# Swapping side chains on an antibody against a DUF1902 protein

The binder covers a patch where a helix, carrying both acidic and hydrophobic side chains, lies beside a short strand and its flanking loops. This surface belongs to a DUF1902 domain-containing protein from Alphaproteobacteria, and the binder is an antibody Fv.

Target: MSSYTVHARWDPTSATWWTDGEDIPGLTCQADSFEELVDVIFELGPELLRDNGIEPLGQSVEINVVAERRATACIAA

Starting design: VH: QVQLKQSGPGLVQPGGSLSITCTVSGFLSEDLGDHWVRQSPGKGLEWLGVISSDGSTDYNTPFTSRLSINKDNSKSQVFFKMNSLQSNDTAIYYCARTIRSRRSPLAYWGQGTLVTVSA VL: DIQMTQSPVILSVSPGERVSFSCRASQSLTLYLHWYQQRTNGSPRLLIKYVHFPQSGIPSRFSGSGSGTDFTLSINSVESEDIADYYCQQSKSSPLTFGAGTKLELK

Backbone model:
Amino acid sequence: MSSYTVHARWDPTSATWWTDGEDIPGLTCQADSFEELVDVIFELGPELLRDNGIEPLGQSVEINVVAERRATACIAA
Amino acid sequence: QVQLKQSGPGLVQPGGSLSITCTVSGFLSEDLGDHWVRQSPGKGLEWLGVISSDGSTDYNTPFTSRLSINKDNSKSQVFFKMNSLQSNDTAIYYCARTIRSRRSPLAYWGQGTLVTVSA
Amino acid sequence: DIQMTQSPVILSVSPGERVSFSCRASQSLTLYLHWYQQRTNGSPRLLIKYVHFPQSGIPSRFSGSGSGTDFTLSINSVESEDIADYYCQQSKSSPLTFGAGTKLELK
Repeated sequence: MSSYTVHARWDPTSATWWTDGEDIPGLTCQADSFEELVDVIFELGPELLRDNGIEPLGQSVEINVVAERRATACIAA
Repeated sequence: QVQLKQSGPGLVQPGGSLSITCTVSGFLSEDLGDHWVRQSPGKGLEWLGVISSDGSTDYNTPFTSRLSINKDNSKSQVFFKMNSLQSNDTAIYYCARTIRSRRSPLAYWGQGTLVTVSA
Repeated sequence: DIQMTQSPVILSVSPGERVSFSCRASQSLTLYLHWYQQRTNGSPRLLIKYVHFPQSGIPSRFSGSGSGTDFTLSINSVESEDIADYYCQQSKSSPLTFGAGTKLELK
């Protein structure tokens, strides 16, 4: 069973989570929450893998979504 | 090969009730939403409500007092009932189905049922 | 409720021309914007889901773009079978809402 890792990144300027299509070709999307992005990744990822000829119809795949978010925080008095 | 078939057209007197059955074939049932949408010249496409796979419902606010959506999974049927119809309820009524979540697009549509509320 | 505004009301074009349909939402939809085609006497048909992803079987001349509150459906070379009404629809929040539609007609 093939496994794919999709990287979800936080953009602090737009306050959104996004993917850039590097992990599953054509899977470029953006959402307000991580949960929303994950839902879309699982809906569209398999379709793109099939339509791009990477996986055959009926194949089960594993999709691992990895998230990164960095922020600067101040230690208060 | 997914098909949604709706029961045929209706003539309803003012104050009457509307019942439409949507029969679904060719479909695997997982995390589905069965929606009802109507279309009229005055209001265009108007979402009425949804029933999810677990039987929970969400109705558009103006319709909450007179709309009921139910289903029978063993017969692959979804039932739409609306009470207290008036002339401005004259429209084509559609069933439509999402395949993954309520936030998914309406990927499958019935053929529509013309409902006329006589004056 | 999220209001959906489509413009123009009517587009008149010749076959082979490029055409674009505009849809604006009263609040950000992120990816929860979908496009439908409805031919005369037909049911709505899903064309483009989640802004720019075509539904299976949709001709490649259809494309979607946009973000936030402003969205566009395009046909890069109109064919006679594309004569229809086109609707945008949001699924970000309940109640689901549709635009009023844009009619595509041939000159």

All structures and binding effects here are computed by a model, not measured. H: and L: mark the antibody's heavy and light chains, each numbered sequentially, while target residues have no prefix.

## L:T30Q + L:F53W

What do larger side chains in CDR-L1 and CDR-L2 do?

Result: Predicted binding is about the same. L:Q30 touches E36 where threonine touched D32, and L:W53 adds C29 to the L44 contact. The pose shifts, and the L:Y50 hydrogen bond to E43 and L:K92 salt bridge to D32 disappear, so gains may offset losses. The start remains the running best.

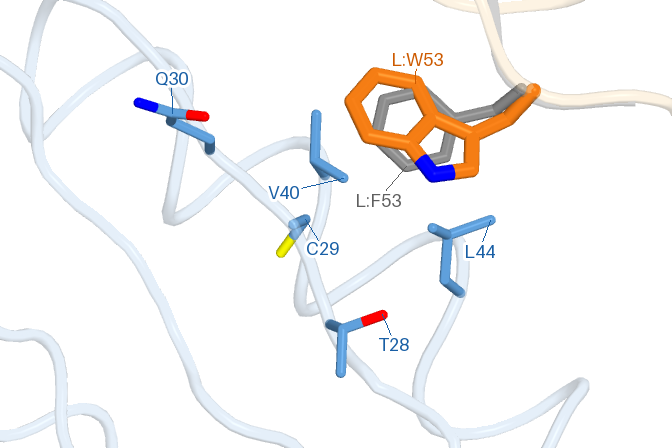
L:F53W near C29 and L44, with the old binder laid onto the new pose (old side chain gray, new orange, target blue). Here and below, any dashes link polar atoms that lie close in one sampled model; some don't hold up in repeat predictions, and the text doesn't count them.

## H:R100G + L:T30I

How about glycine in CDR-H3 and isoleucine in CDR-L1?

Result: This candidate is a poorer predicted binder and is dropped. H:R100 originally rests against E43 and L:T30 against D32. The new complex cannot be placed reliably, so its contacts offer no explanation.

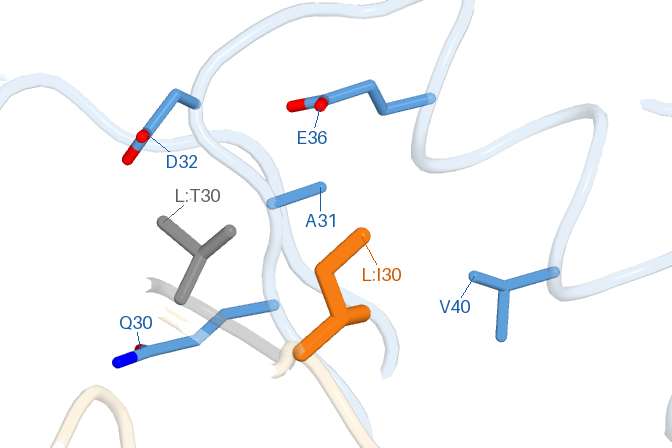
L:T30I near A31, D32 and E36.

## H:T98G + L:Y32F

What if a CDR-H3 threonine becomes glycine and a CDR-L1 tyrosine loses its hydroxyl?

Result: The pair makes a better predicted binder and becomes the running best. L:F32 keeps tyrosine's E36 contact and adds V40, a plausible partner for a nonpolar ring. L:K92 gains a salt bridge to E36. Neither H:T98 nor H:G98 consistently touches the target, though glycine could act through loop shape.

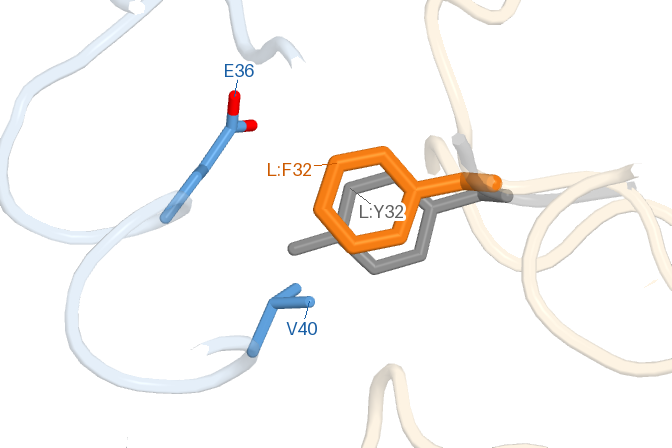
L:Y32F beside E36 and V40.

## L:T30S

Does removing a methyl group in CDR-L1 matter?

Result: Serine gives a better predicted binder and is kept. Where threonine leans on A31, serine sits against D32 and hydrogen-bonds to its backbone and to E36. L:S28 also gains a hydrogen bond to D32, although L:K92 loses its salt bridge there. The smaller side chain probably lets its hydroxyl reach these polar partners.

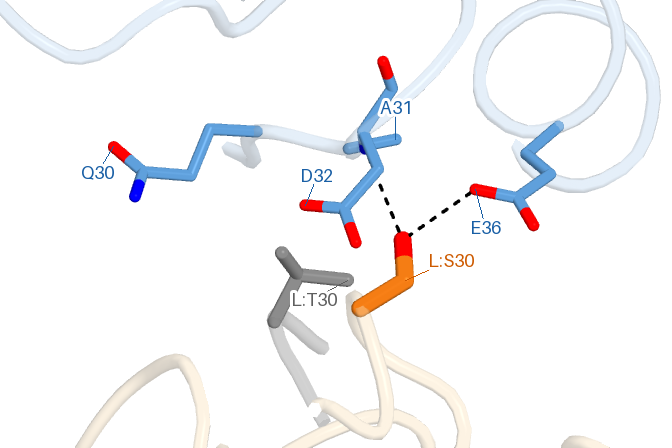
L:T30S with A31, D32 and E36.

## L:L31R + L:F53L

What follows from arginine in CDR-L1 and leucine in CDR-L2?

Result: A far poorer predicted binder emerges, with no trustworthy pose. In the running best, L:L31 covers C29, A31 and V40, while L:F53 covers L27, C29 and L44. Adding charge and removing a ring may each disrupt this nonpolar patch.

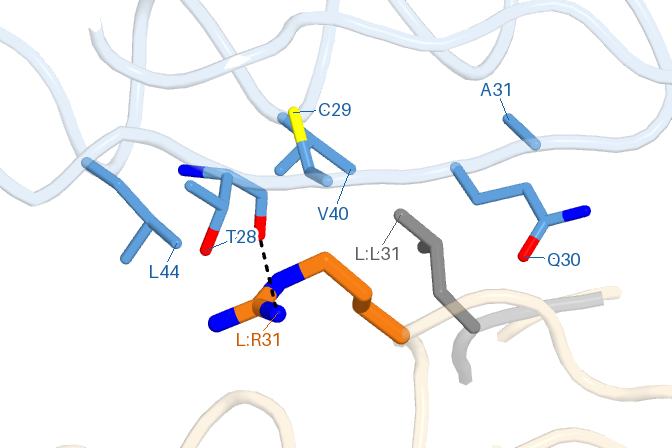
L:L31R near C29, A31 and V40.

## H:R103H + L:Y50L

How do histidine in CDR-H3 and leucine in CDR-L2 fare?

Result: The candidate is a much poorer predicted binder. Histidine touches E36 and D39 but lacks arginine's salt bridge to E36. Leucine still meets V40, E43 and L44, without tyrosine's hydrogen bond to E43. The pose shifts, and either polar loss could contribute.

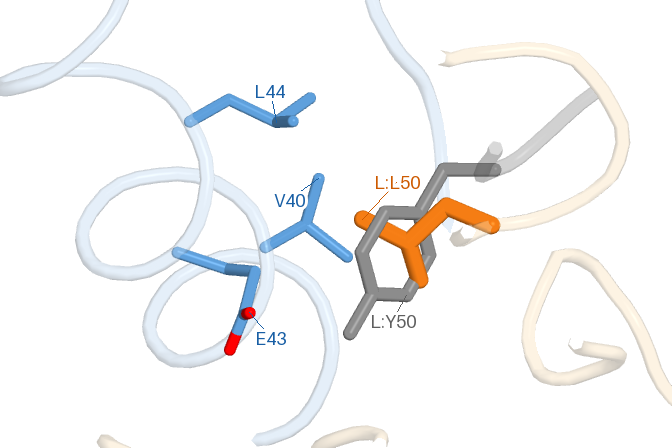
L:Y50L with V40, E43 and L44.

## H:S101L

What about leucine in place of a CDR-H3 serine?

Result: Predicted binding hardly changes, and serine stays. Leucine reaches D39, whereas serine has no stable partner. A nonpolar group against an acid probably offers little.

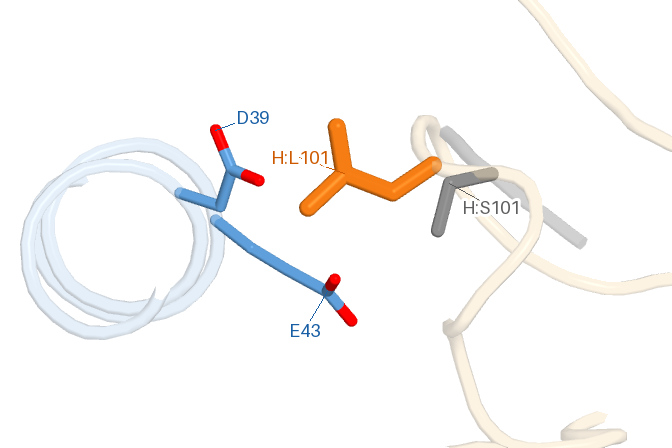
H:S101L near D39 and E43.

## L:Y50F + L:K92Y

What happens when CDR-L2 loses a tyrosine and CDR-L3 gains one?

Result: Together they make a far poorer predicted binder. L:F50 retains the helix packing but cannot hydrogen-bond to E43. L:Y92 only grazes E36, where lysine forms a salt bridge. Both swaps remove a bond to an acid, which may explain the drop.

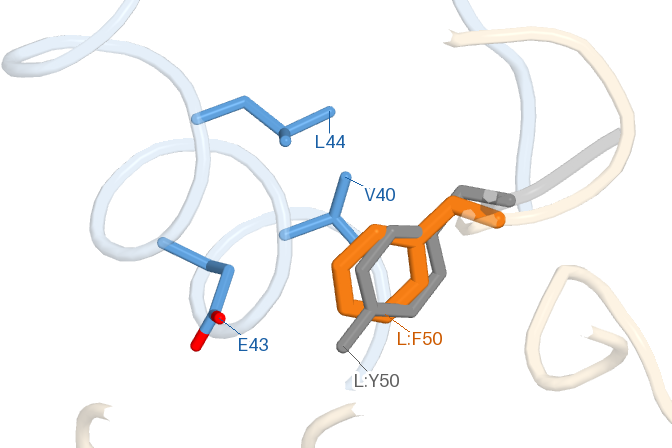
L:Y50F beside V40, E43 and L44.

## H:R100H + L:L31M

How does histidine in CDR-H3 combine with methionine in CDR-L1?

Result: It is a poorer predicted binder, so the running best stands. Histidine merely brushes F42 and E43, replacing arginine's packing against E43. Methionine keeps C29 but trades A31 and V40 for Q30, perhaps loosening the hold across strand and helix.

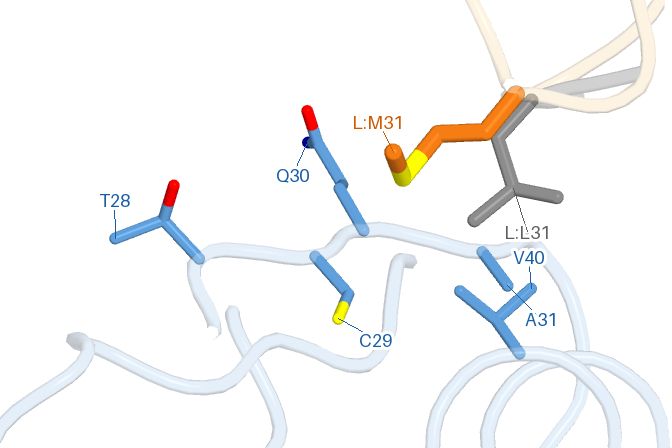
L:L31M with C29, Q30, A31 and V40.

## L:P54L + L:K92R

What do leucine in CDR-L2 and arginine in CDR-L3 bring?

Result: This is a better predicted binder, and both swaps carry forward. Lysine pairs only with E36, while arginine forms salt bridges with D32 and E36, probably helped by its broad charged group. Neither L:P54 nor L:L54 makes a lasting target contact, but an indirect contribution remains possible.

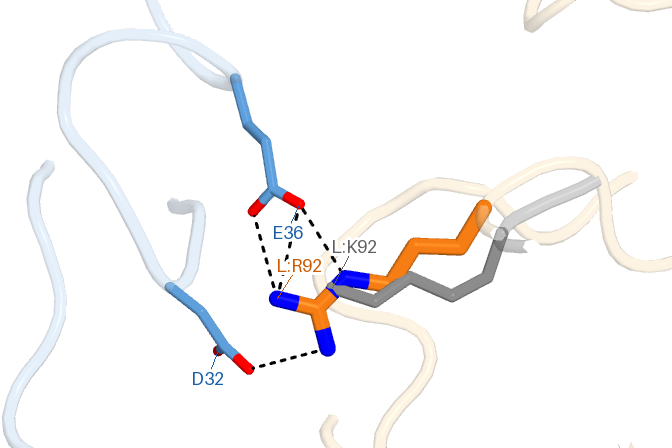
L:K92R with D32 and E36.

## H:R103K + L:F53Y

Do conservative swaps in CDR-H3 and CDR-L2 make a difference?

Result: They yield a poorer predicted binder. Lysine scarcely reaches E36, losing arginine's salt bridge. Tyrosine keeps L44 and hydrogen-bonds to the T28 backbone, but gives up L27 and C29. That new bond apparently does not repay the losses.

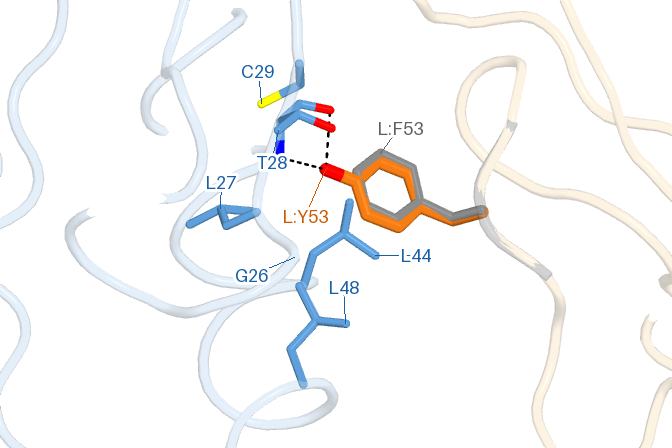
L:F53Y near L27, T28, C29 and L44.

## L:H52N

What changes with asparagine for histidine in CDR-L2?

Result: The candidate is a comparable predicted binder and is not adopted. Both residues hydrogen-bond to the T28 backbone, suggesting that the ring is dispensable.

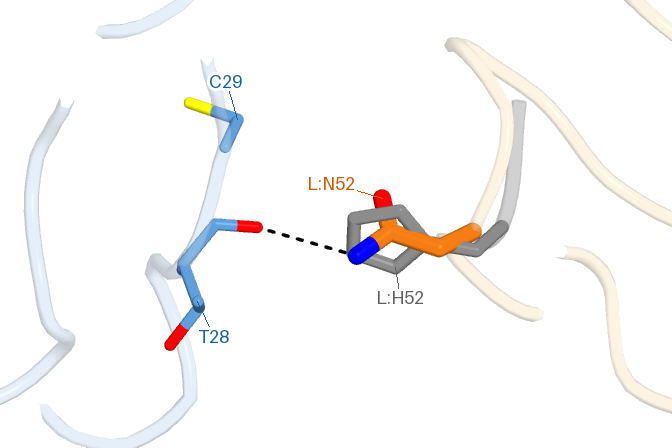
L:H52N beside T28 and C29.

## H:S101L

How does this CDR-H3 swap behave in the updated running best?

Result: Again, predicted binding stays level, and serine remains. Leucine adds a D39 contact that serine lacks, while L:F53 loses touch with L27.

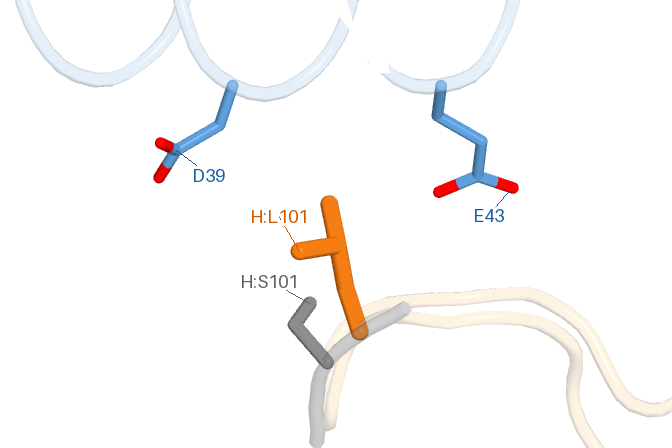
H:S101L with D39 and E43.

## L:K49R

What does arginine do in the light-chain framework?

Result: It makes a similar predicted binder, so lysine stays. Either residue lies against L44 and forms a salt bridge with E47, so a long, positive side chain seems sufficient.

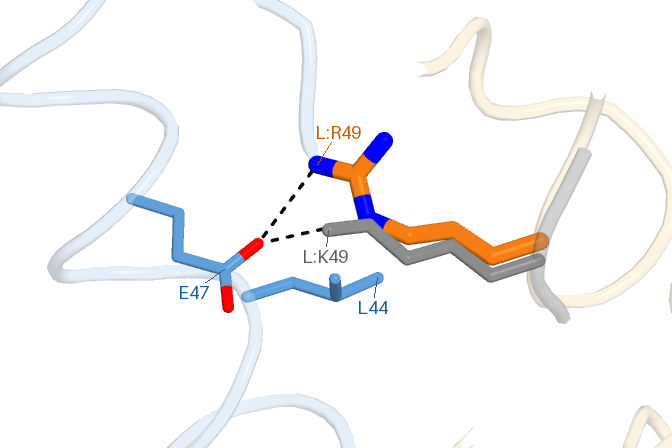
L:K49R near L44 and E47.

## L:L31Q + L:Y50I

What comes of glutamine in CDR-L1 and isoleucine in CDR-L2?

Result: The pair is a far poorer predicted binder. Glutamine touches Q30 instead of C29, A31 and V40. Isoleucine keeps V40 and L44 but loses E43 entirely. Nearby, L:H52 lets go of T28 and L:F53 of L27 and C29, suggesting wider disruption.

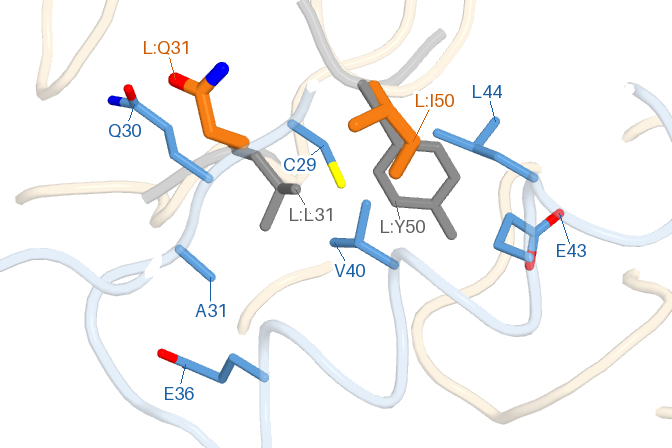
L:Y50I and L:L31Q with C29, Q30, V40, E43 and L44.

## L:S30L + L:Y50K

And leucine in CDR-L1 with lysine in CDR-L2?

Result: This much poorer predicted binder has no dependable pose and is discarded. The swaps remove the serine that bonds to D32 and E36 and the tyrosine that spans V40, E43 and L44. Either loss could be responsible.

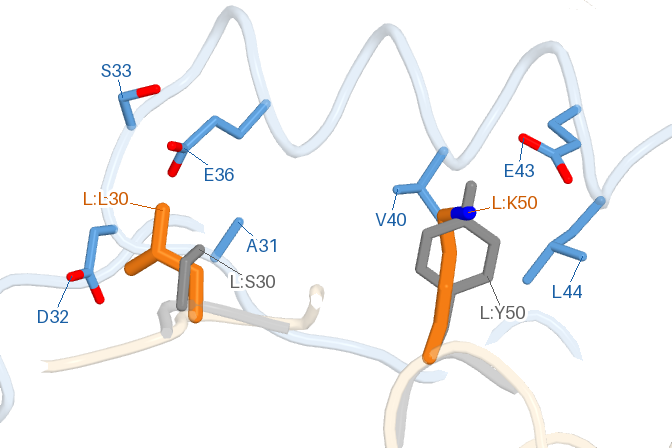
L:S30L and L:Y50K near D32, E36, V40 and E43, with the variant laid onto the earlier design's pose.

## The final design

The overall best carries H:T98G + L:T30S + L:Y32F + L:P54L + L:K92R. It is a far better predicted binder than the start, with a confidently modelled interface.

Final design: VH: QVQLKQSGPGLVQPGGSLSITCTVSGFLSEDLGDHWVRQSPGKGLEWLGVISSDGSTDYNTPFTSRLSINKDNSKSQVFFKMNSLQSNDTAIYYCARGIRSRRSPLAYWGQGTLVTVSA VL: DIQMTQSPVILSVSPGERVSFSCRASQSLSLFLHWYQQRTNGSPRLLIKYVHFLQSGIPSRFSGSGSGTDFTLSINSVESEDIADYYCQQSRSSPLTFGAGTKLELK

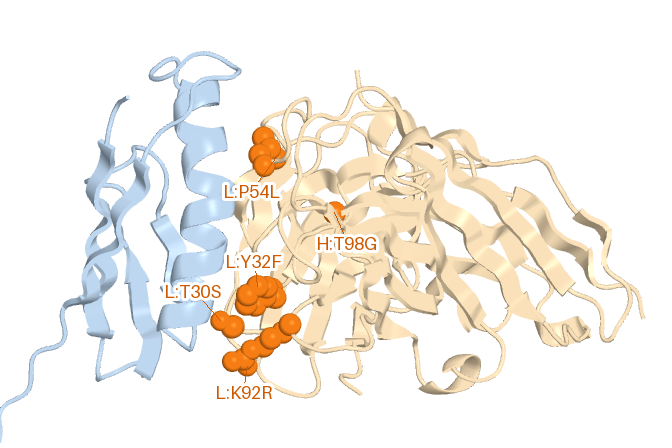
The whole final complex, with the target pale blue, the binder pale orange and side chains that differ from the start as orange spheres.

## What this target wants

The predictions favor a hydrophobic center, with L:L31, L:F32, L:Y50 and L:F53 together covering L27, C29, A31, V40 and L44. Every candidate replacing L:L31 or L:Y50 fares worse, although each includes another swap. Tyrosine appears well suited to L:50 because it both packs and hydrogen-bonds to E43, though one shifted pose loses that bond at no net cost.

Around this center, the predictions favor partners for the acids: a small hydroxyl-bearing serine at L:30, the only gain isolated by a single swap, and arginine at L:92, both facing D32 and E36. H:R103 also pairs with E36, while H:R100 and H:S104 meet E43. Lysine or arginine serves at L:49, and histidine or asparagine at L:52.

The computed trends argue against polar side chains at L:31, bulky nonpolar ones at L:30, and replacing H:R100 or H:R103, all on evidence from paired swaps. Extra contact alone, as with leucine at H:101, brings no predicted benefit.